# Substitutions in a minibinder against a bacterial polymer-forming cytoskeletal protein

Target sequence: MSRIDSSSPRTAMITDQVEIKGTLAFDGSLEFNGIFEGEIISQGTLTIGSEAVIKAEIQAAKVIIRGKVQGNIIATESVEVCDKAELFGDVQTAKFIVAEAAVFRGRSDPIDGKSAAPEFAPVFRRLTPAPKSR

Starting binder sequence: GEYFPVIRYEDPEAEGGLRVERRELSREETPDGRLRQDIVIRITDLDSGEVQTIRLEYESNAPIVVEQASPNEVVLYAEPQ

A model of the two together, with the target as the first chain:
């Protein structure tokens, strides 16, 4: 329990959380450090920072966890649970790395390079013209 | 500052910097005083023209503020009302 410094009288409301509930969709690489509940959908890389607390279903290519996650993860390429990170939930991924000091509780299933997984997602598509192999 | 960042986007290779645009697609207030918002944030690499997009469809007790913390770093955080 922490106390508000009385010499600094903002609103007298003490809240132990700022909750964000919803859907986060993004392209590319993103680091998240907040408190979130809902769904996270990407075709890229999600890094969950050491201060983050996430309760979500996550779909991405790569997920790097340095904070606390509760929920299921589908990552087509990899999931890494770093030192001191916590993951409670099931993981489906091609490569699953759990650091020595990490906590993981759930099942992990390989994707075995099956790229034709029936992924339906109203994924936020790239807004630039479709890329071509150069 | 003292705000808790929700999302950090950083592109150290964007030497010309980033342009950040926030667009609010919808805004509603629930009967119990919470905000329901649908926002899109577009981040353009000023050298390459490449655009990254963050869509957040959410309900919260505080609005999400977008701040360009440096020429190549964008943060989103929930600001107390």
């Amino acid at each position: 329990m922490s106390r508000i410094d009385s010499s600094s009288p903002r609103t007298a409301m003490i809240t132990d959380q700022v909750e964000i509930k919803g859907t986060l969709a993004f392209d590319g690489s993103l680091e998240f450090n907040g408190i979130f509940e809902g769904e996270i959908i990407s075709q890229g890389t999600l890094t969950i920072g050491s201060e983050a607390v996430i309760k979500a279903e996550i779909q991405a290519a790569k997920v790097i966890i340095r904070g606390k996650v509760q929920g299921n993860i589908i990552a087509t390429e990899s999931v890494e649970v770093c030192d001191k990170a916590e993951l409670f939930g099931d993981v489906q991924t091609a490569k699953f790395i759990v650091a020595e000091a990490a906590v993981f509780r759930g099942r992990s299933d390989p994707i075995d390079g099956k790229s034709a997984a029936p992924e339906f997602a109203p994924v936020f598509r790239r807004l630039t013209p479709a890329p071509k192999s150069r | 500052g003292e705000y808790f960042p929700v999302i950090r986007y950083e592109d150290p290779e964007a030497e010309g910097g980033l342009r950040v645009e926030r667009r609010e697609l919808s805004r509603e207030e629930t009967p119990d005083g919470r905000l329901r918002q649908d926002i899109v944030i577009r981040i353009t690499d000023l050298d390459s023209g490449e655009v990254q997009t963050i869509r957040l469809e959410y309900e919260s007790n505080a609005p999400i503020v977008v701040e360009q913390a440096s020429p190549n770093e964008v943060v989103l955080y929930a600001e107390p009302q």

All structures and binding effects described here were inferred by computation rather than observed.

## Step 1. Positions 34, 56, 59 and 60

With p.Arg34Ala in strand 3 and p.Leu56Phe, p.Glu59Asp and p.Ser60Ile in strand 4, the binder was predicted to fall behind the parent sequence. Neither version could be placed reliably on the target, so contacts offered no explanation. The starting sequence remained the parent.

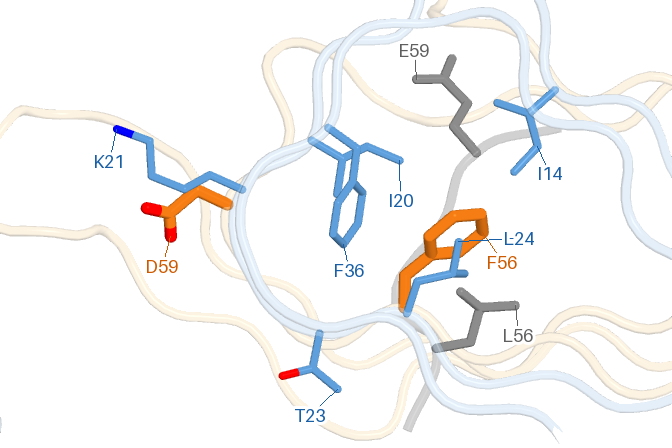
The substitutions p.Leu56Phe and p.Glu59Asp near target Ile20, Lys21 and Leu24, with old side chains gray, new ones orange and target residues blue. Throughout, dashed lines are the polar contacts of just the one model drawn; the text goes by what most predictions agree on, which may be fewer bonds.

## Step 2. Position 7

For p.Ile7Met, the model predicted essentially unaltered binding. Exchanging a branched hydrophobic side chain in strand 1 for a flexible one left the binder's placement uncertain, and isoleucine was retained.

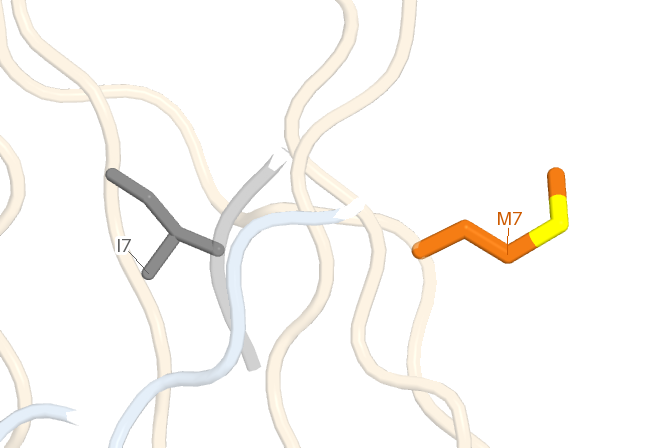
The site of p.Ile7Met, with no target residue close enough to be drawn.

## Step 3. Position 8

The p.Arg8Asp variant had a tighter predicted grip on the target and became the parent sequence. The binder now had a defined placement, with strand 4 running alongside a target strand. Asp8, in strand 1, made no persistent contact itself, so any benefit of the charge reversal was presumably indirect.

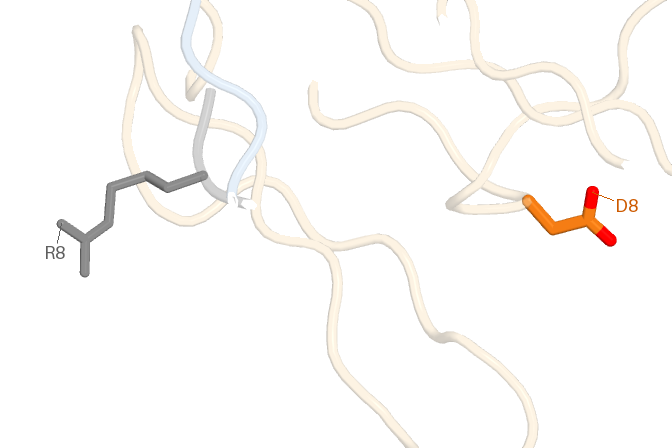
The site of p.Arg8Asp, with no target residue near enough to show.

## Step 4. Position 58

When p.Tyr58Phe was introduced, predicted binding declined. Tyr58, in strand 4, had rested against target Ile20, and the variant lacked a reliable placement. Phenylalanine keeps the aromatic ring, so that contact did not explain why losing the hydroxyl mattered here. The substitution was not kept.

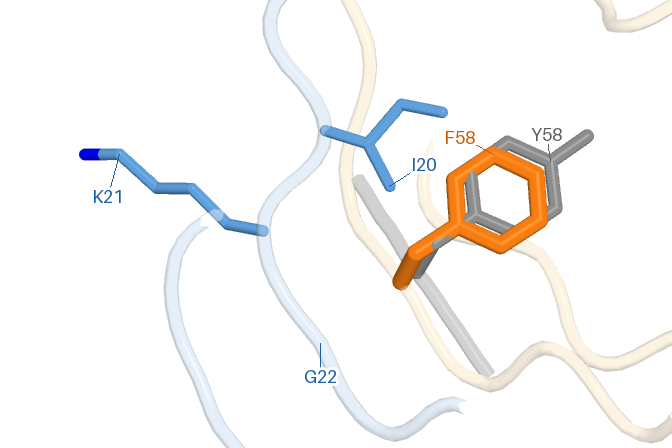
The substitution p.Tyr58Phe beside target Ile20, Lys21 and Gly22.

## Step 5. Position 52

The p.Gln52Ser variant was expected to be a weaker binder and was set aside. Gln52, in strand 4, had lain against target Arg10 and hydrogen-bonded to the backbone of target Asp27 and Ser29. Serine may have been too short to bridge these sites in this arrangement, and the complex became uncertain.

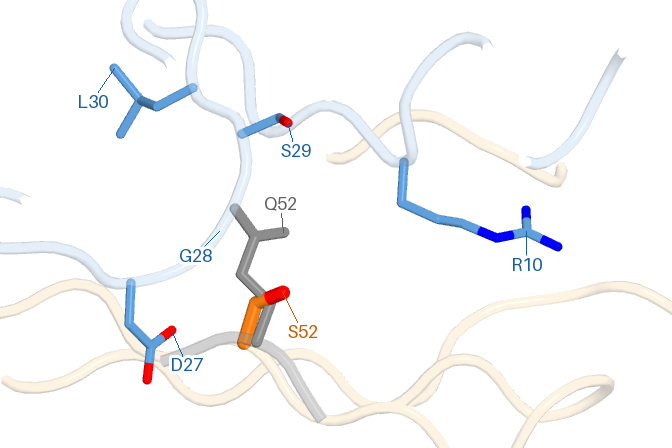
The substitution p.Gln52Ser near target Arg10, Asp27 and Ser29.

## Step 6. Position 59

Tested alone, p.Glu59Asp was predicted to come out level with the parent sequence, which was retained. Both residues formed a backbone hydrogen bond with target Lys21, an interaction that need not depend on side-chain length. Elsewhere, binder Gln52 gained packing against target Gly28, while binder Ile54 lost it against target Leu30.

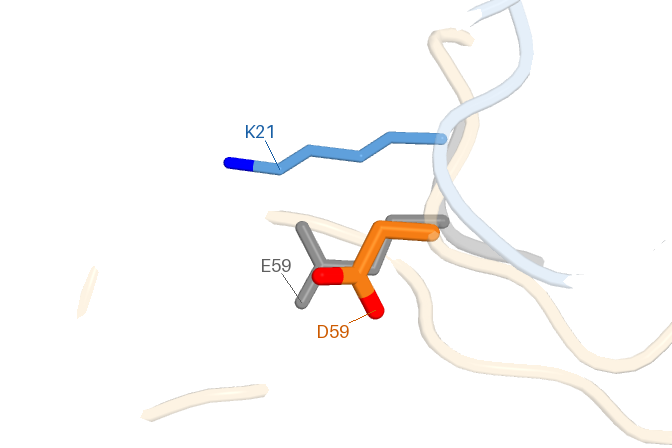
The substitution p.Glu59Asp beside target Lys21.

## Step 7. Position 56

For p.Leu56Ala, the model predicted impaired binding, and leucine was kept. Leu56 had nestled against target Leu24 from the middle of strand 4. Trimming it to a methyl group probably removed useful hydrophobic burial, and no dependable placement remained.

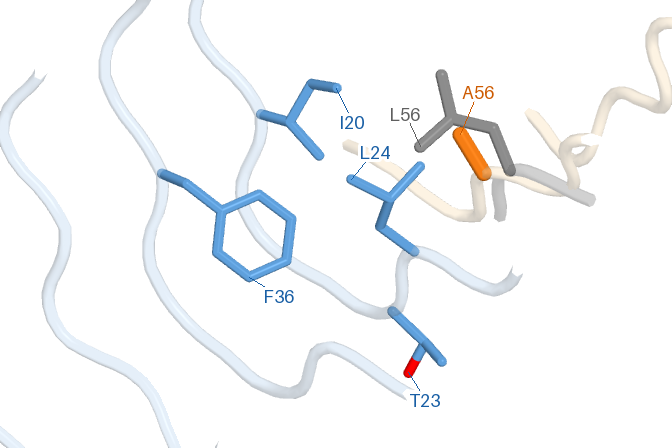
The substitution p.Leu56Ala near target Ile20, Leu24 and Phe36.

## Step 8. Positions 52, 55, 59 and 61

The variant combining p.Gln52Phe, p.Arg55Asn, p.Glu59Pro and p.Asn61Leu had a much looser predicted grip, lost its defined placement and was discarded. Binder Arg55 and Glu59 had paired through their backbones with target Ala25 and Lys21, while loop residue Asn61 had only grazed target Val18 and Glu19. Proline lacks the amide hydrogen used in strand pairing, and phenylalanine cannot reproduce the side-chain hydrogen bonding of Gln52. Either could have contributed, but neither was isolated.

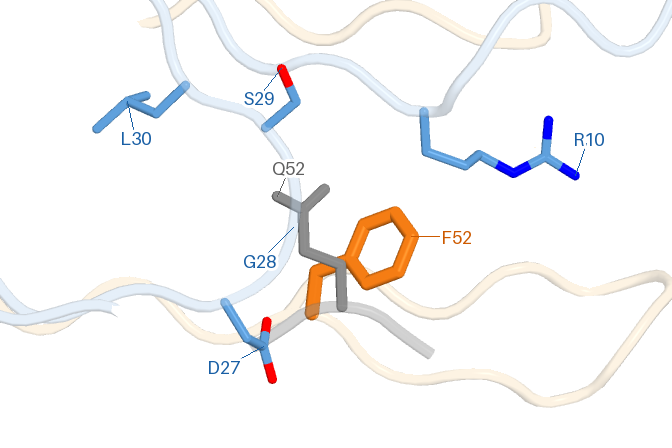
The substitution p.Gln52Phe near target Arg10, Asp27 and Ser29.

## Step 9. Positions 45, 56, 57 and 76

When p.Asp45Glu, p.Leu56Lys, p.Glu57Ser and p.Leu76Val were introduced together, predicted binding declined sharply, and the parent sequence stood. Binder Asp45, in strand 3, had formed a salt bridge with target Arg10, and Glu57 a backbone bond with target Thr23. Binder Leu76, in strand 6, had packed against target Ile14 and paired with the backbone of target Met13 and Thr15. The variant could not be placed reliably. Putting charged lysine opposite hydrophobic target Leu24 was a plausible cause, although the effects were inseparable.

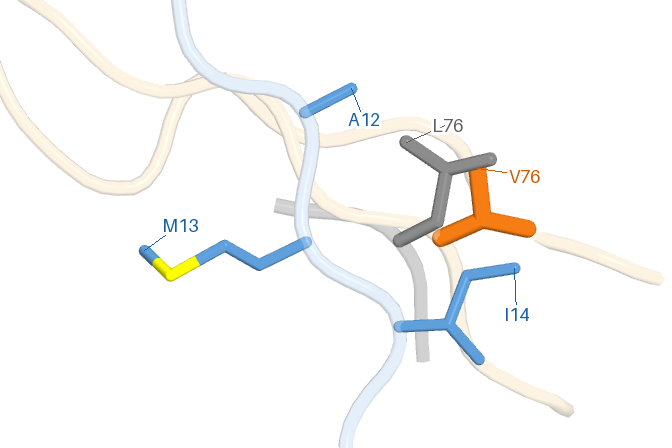
The substitution p.Leu76Val beside target Ala12, Met13 and Ile14.

## Step 10. Position 18

The p.Leu18Ala variant was predicted to bind less well and was not retained. Leu18, in strand 2, had leaned on target Arg10, whose long aliphatic stem can support nonpolar packing. Alanine probably offered too little surface, and the placement became uncertain.

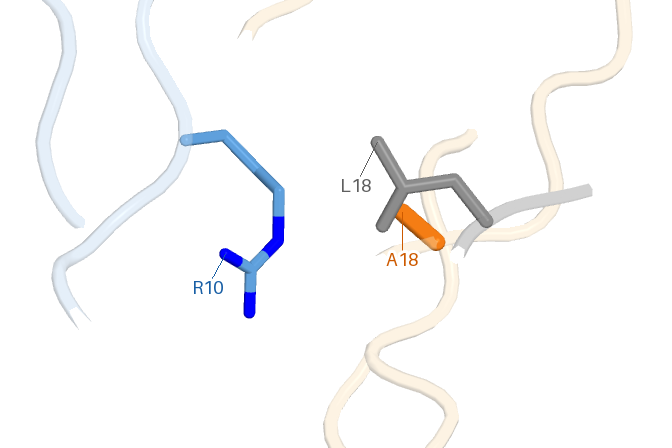
The substitution p.Leu18Ala beside target Arg10.

## Step 11. Positions 8, 46, 52 and 58

With p.Asp8Arg, p.Leu46Glu, p.Gln52Ser and p.Tyr58Phe, the binder was predicted to move ahead of the parent sequence, and all were carried forward. The binder shifted on the target, and strand 1 became engaged. The restored Arg8 formed a backbone bond with target Glu31, binder Val6 packed against target Phe32 and paired with target Asn33, and binder Ile7 reached target Leu24. Ser52 hydrogen-bonded to target Asp27, and Phe58 preserved the packing on target Ile20. Loop position 46 had no lasting contact before or after.

The serine and phenylalanine had each been unfavorable alone, and removing Arg8 had earlier helped. Their value therefore appeared to depend on the surrounding sequence and binding arrangement, and no single substitution could be credited.

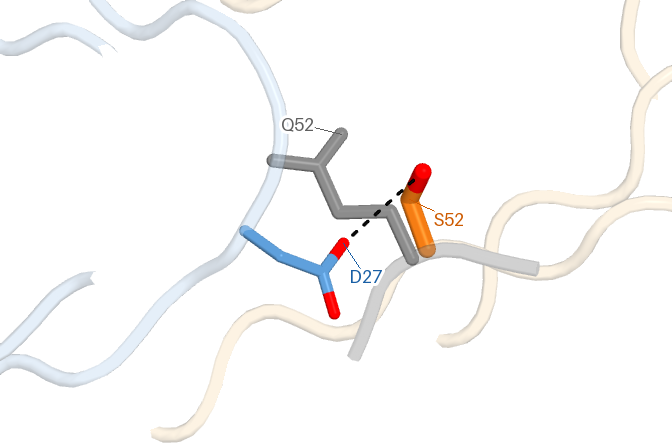
The substitution p.Gln52Ser beside target Asp27.

## Step 12. Position 9

For p.Tyr9Leu, the model predicted severely impaired binding, so tyrosine stayed. Tyr9, in strand 1, had lain against target Gly28, and the variant had no well-defined placement. A flat ring may cover the exposed backbone at a glycine better than branched leucine does.

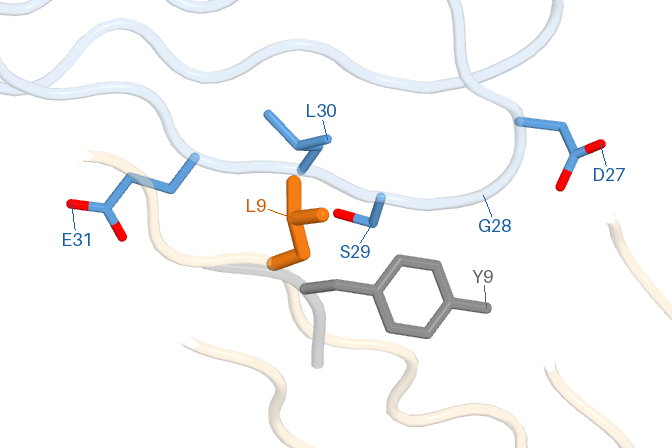
The substitution p.Tyr9Leu near target Asp27, Gly28 and Ser29.

## Step 13. Positions 3, 4, 60 and 78

The variant carrying p.Tyr3Trp, p.Phe4Tyr, p.Ser60Tyr and p.Ala78Ile had a far looser predicted grip and was dropped. In the binder's N-terminal loop, the Tyr3 backbone had bonded to target Arg10, and Phe4 had packed against target Met13 and Asn33. Binder Ser60 had brushed target Glu19 and Ile20, and Ala78, in strand 6, had met target Val18. Every replacement was larger, so crowding may explain why no reliable placement was found.

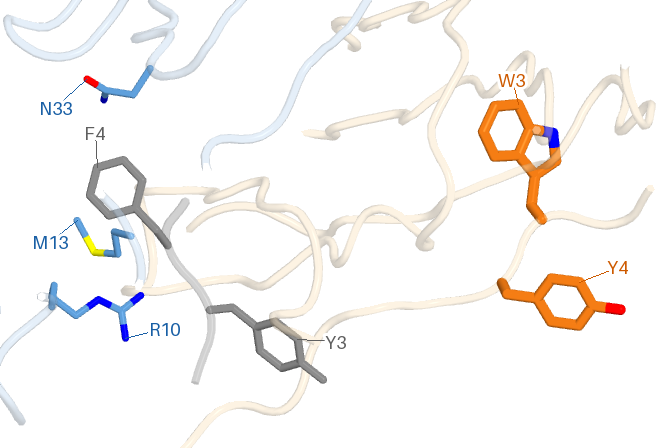
The substitutions p.Phe4Tyr and p.Tyr3Trp near target Arg10, Met13 and Asn33.

## Step 14. Position 26

When p.Ser26Gly was introduced, predicted binding improved greatly, and the variant became the parent sequence. Neither residue at this strand 2 position touched the target consistently. Elsewhere, binder Tyr3 and Tyr77 gained packing on target Ala12, and binder Asn61 on target Glu19, while the salt bridge from binder Arg34 to that glutamate was lost. Glycine's flexibility may have let the binder settle differently, but local contacts did not explain the gain.

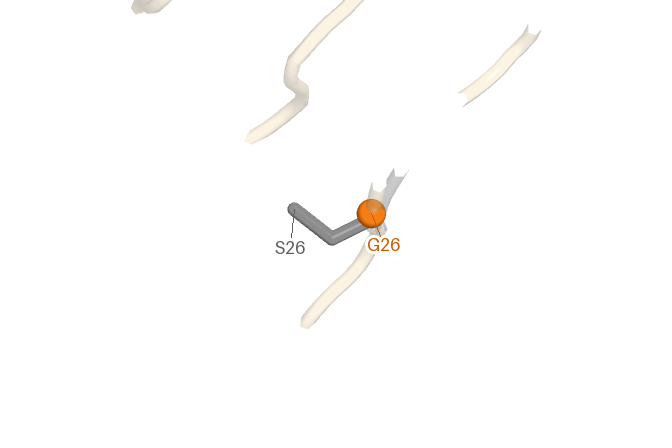
The site of p.Ser26Gly, with no target residue close enough to be drawn.

## Step 15. Position 3

The p.Tyr3Trp variant was expected to be a much weaker binder and was rejected. Tyr3 had packed against target Ala12, whereas tryptophan found no stable contact. The binder shifted, Tyr77 lost target Ala12, and Ala78 lost both its backbone bond and its packing with target Met13. The larger ring seemed to fit poorly, with consequences that extended to strand 6.

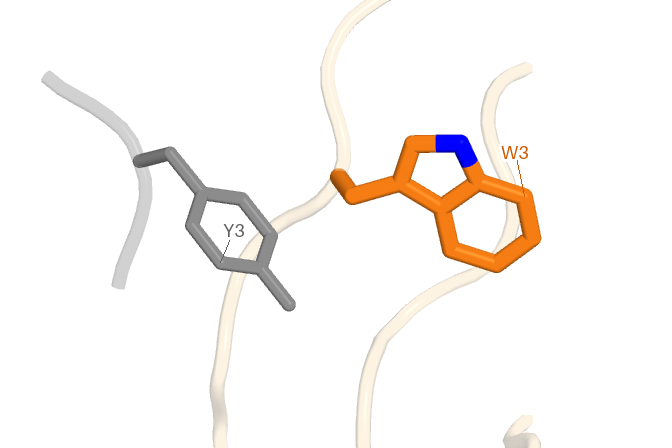
The site of p.Tyr3Trp, with no target residue near enough to show.

## Step 16. Positions 8, 9, 54 and 58

With p.Arg8Ala, p.Tyr9Pro, p.Ile54Val and p.Phe58Ala, the binder was predicted to fall far behind the parent sequence, which was retained. Binder Arg8 had held target Glu31 through a salt bridge and backbone bonding, and Tyr9 had skimmed target Asp27 to Ser29. Binder Ile54 had packed against target Phe26 and Leu30, and Phe58 against target Ile20. Lost charge, reduced hydrophobic bulk and a proline in strand 1 could each have contributed to the loss of a defined placement.

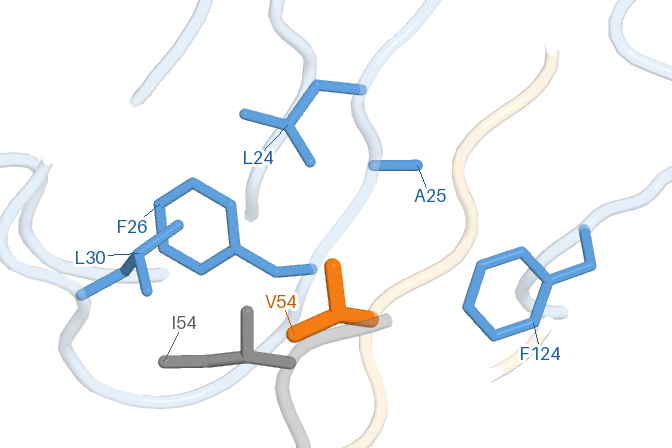
The substitution p.Ile54Val near target Leu24, Phe26 and Leu30.

## The final design and the target's preferences

The best design came from step 14 and carried p.Ser26Gly, p.Leu46Glu, p.Gln52Ser and p.Tyr58Phe relative to the start. It was predicted to bind far better, through a confidently modelled interface.

Final binder sequence: GEYFPVIRYEDPEAEGGLRVERRELGREETPDGRLRQDIVIRITDEDSGEVSTIRLEFESNAPIVVEQASPNEVVLYAEPQ

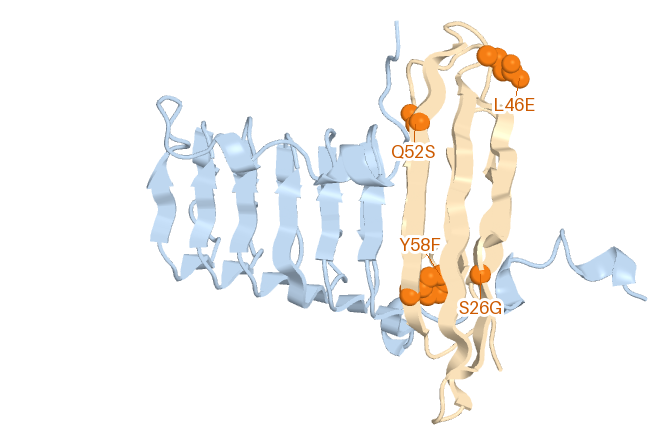
The final complex, with the target pale blue, the binder pale orange and side chains differing from the start as orange spheres.

The predictions favored a binder that paired with the target's exposed strand backbone and covered the adjacent hydrophobic residues. Binder positions 53, 55, 57, 59 and 61 bonded in order to target Asp27, Ala25, Thr23, Lys21 and Glu19. Between them, nonpolar Ile54, Leu56 and Phe58 covered target Phe26 and Leu30, Leu24, and Ile20, respectively, while polar Ser52 bonded to target Asp27.

On strand 1, the favored arrangement set hydrophobic Val6 and Ile7 against target Phe32, positive Arg8 opposite target Glu31, and tyrosine at position 9. Binder Tyr3, Tyr77, small Ala78 and Pro80 gathered around target Ala12 and Met13. Glycine was preferred at binder position 26, although it made no steady contact.

The predictions argued against alanine at binder position 56, leucine at 9 and tryptophan at 3. Less directly, from combined substitutions, they discouraged proline in the pairing strands and charge facing target Leu24. Binder Arg34 remained near the like charge of target Lys21, a possible liability that was never tested alone.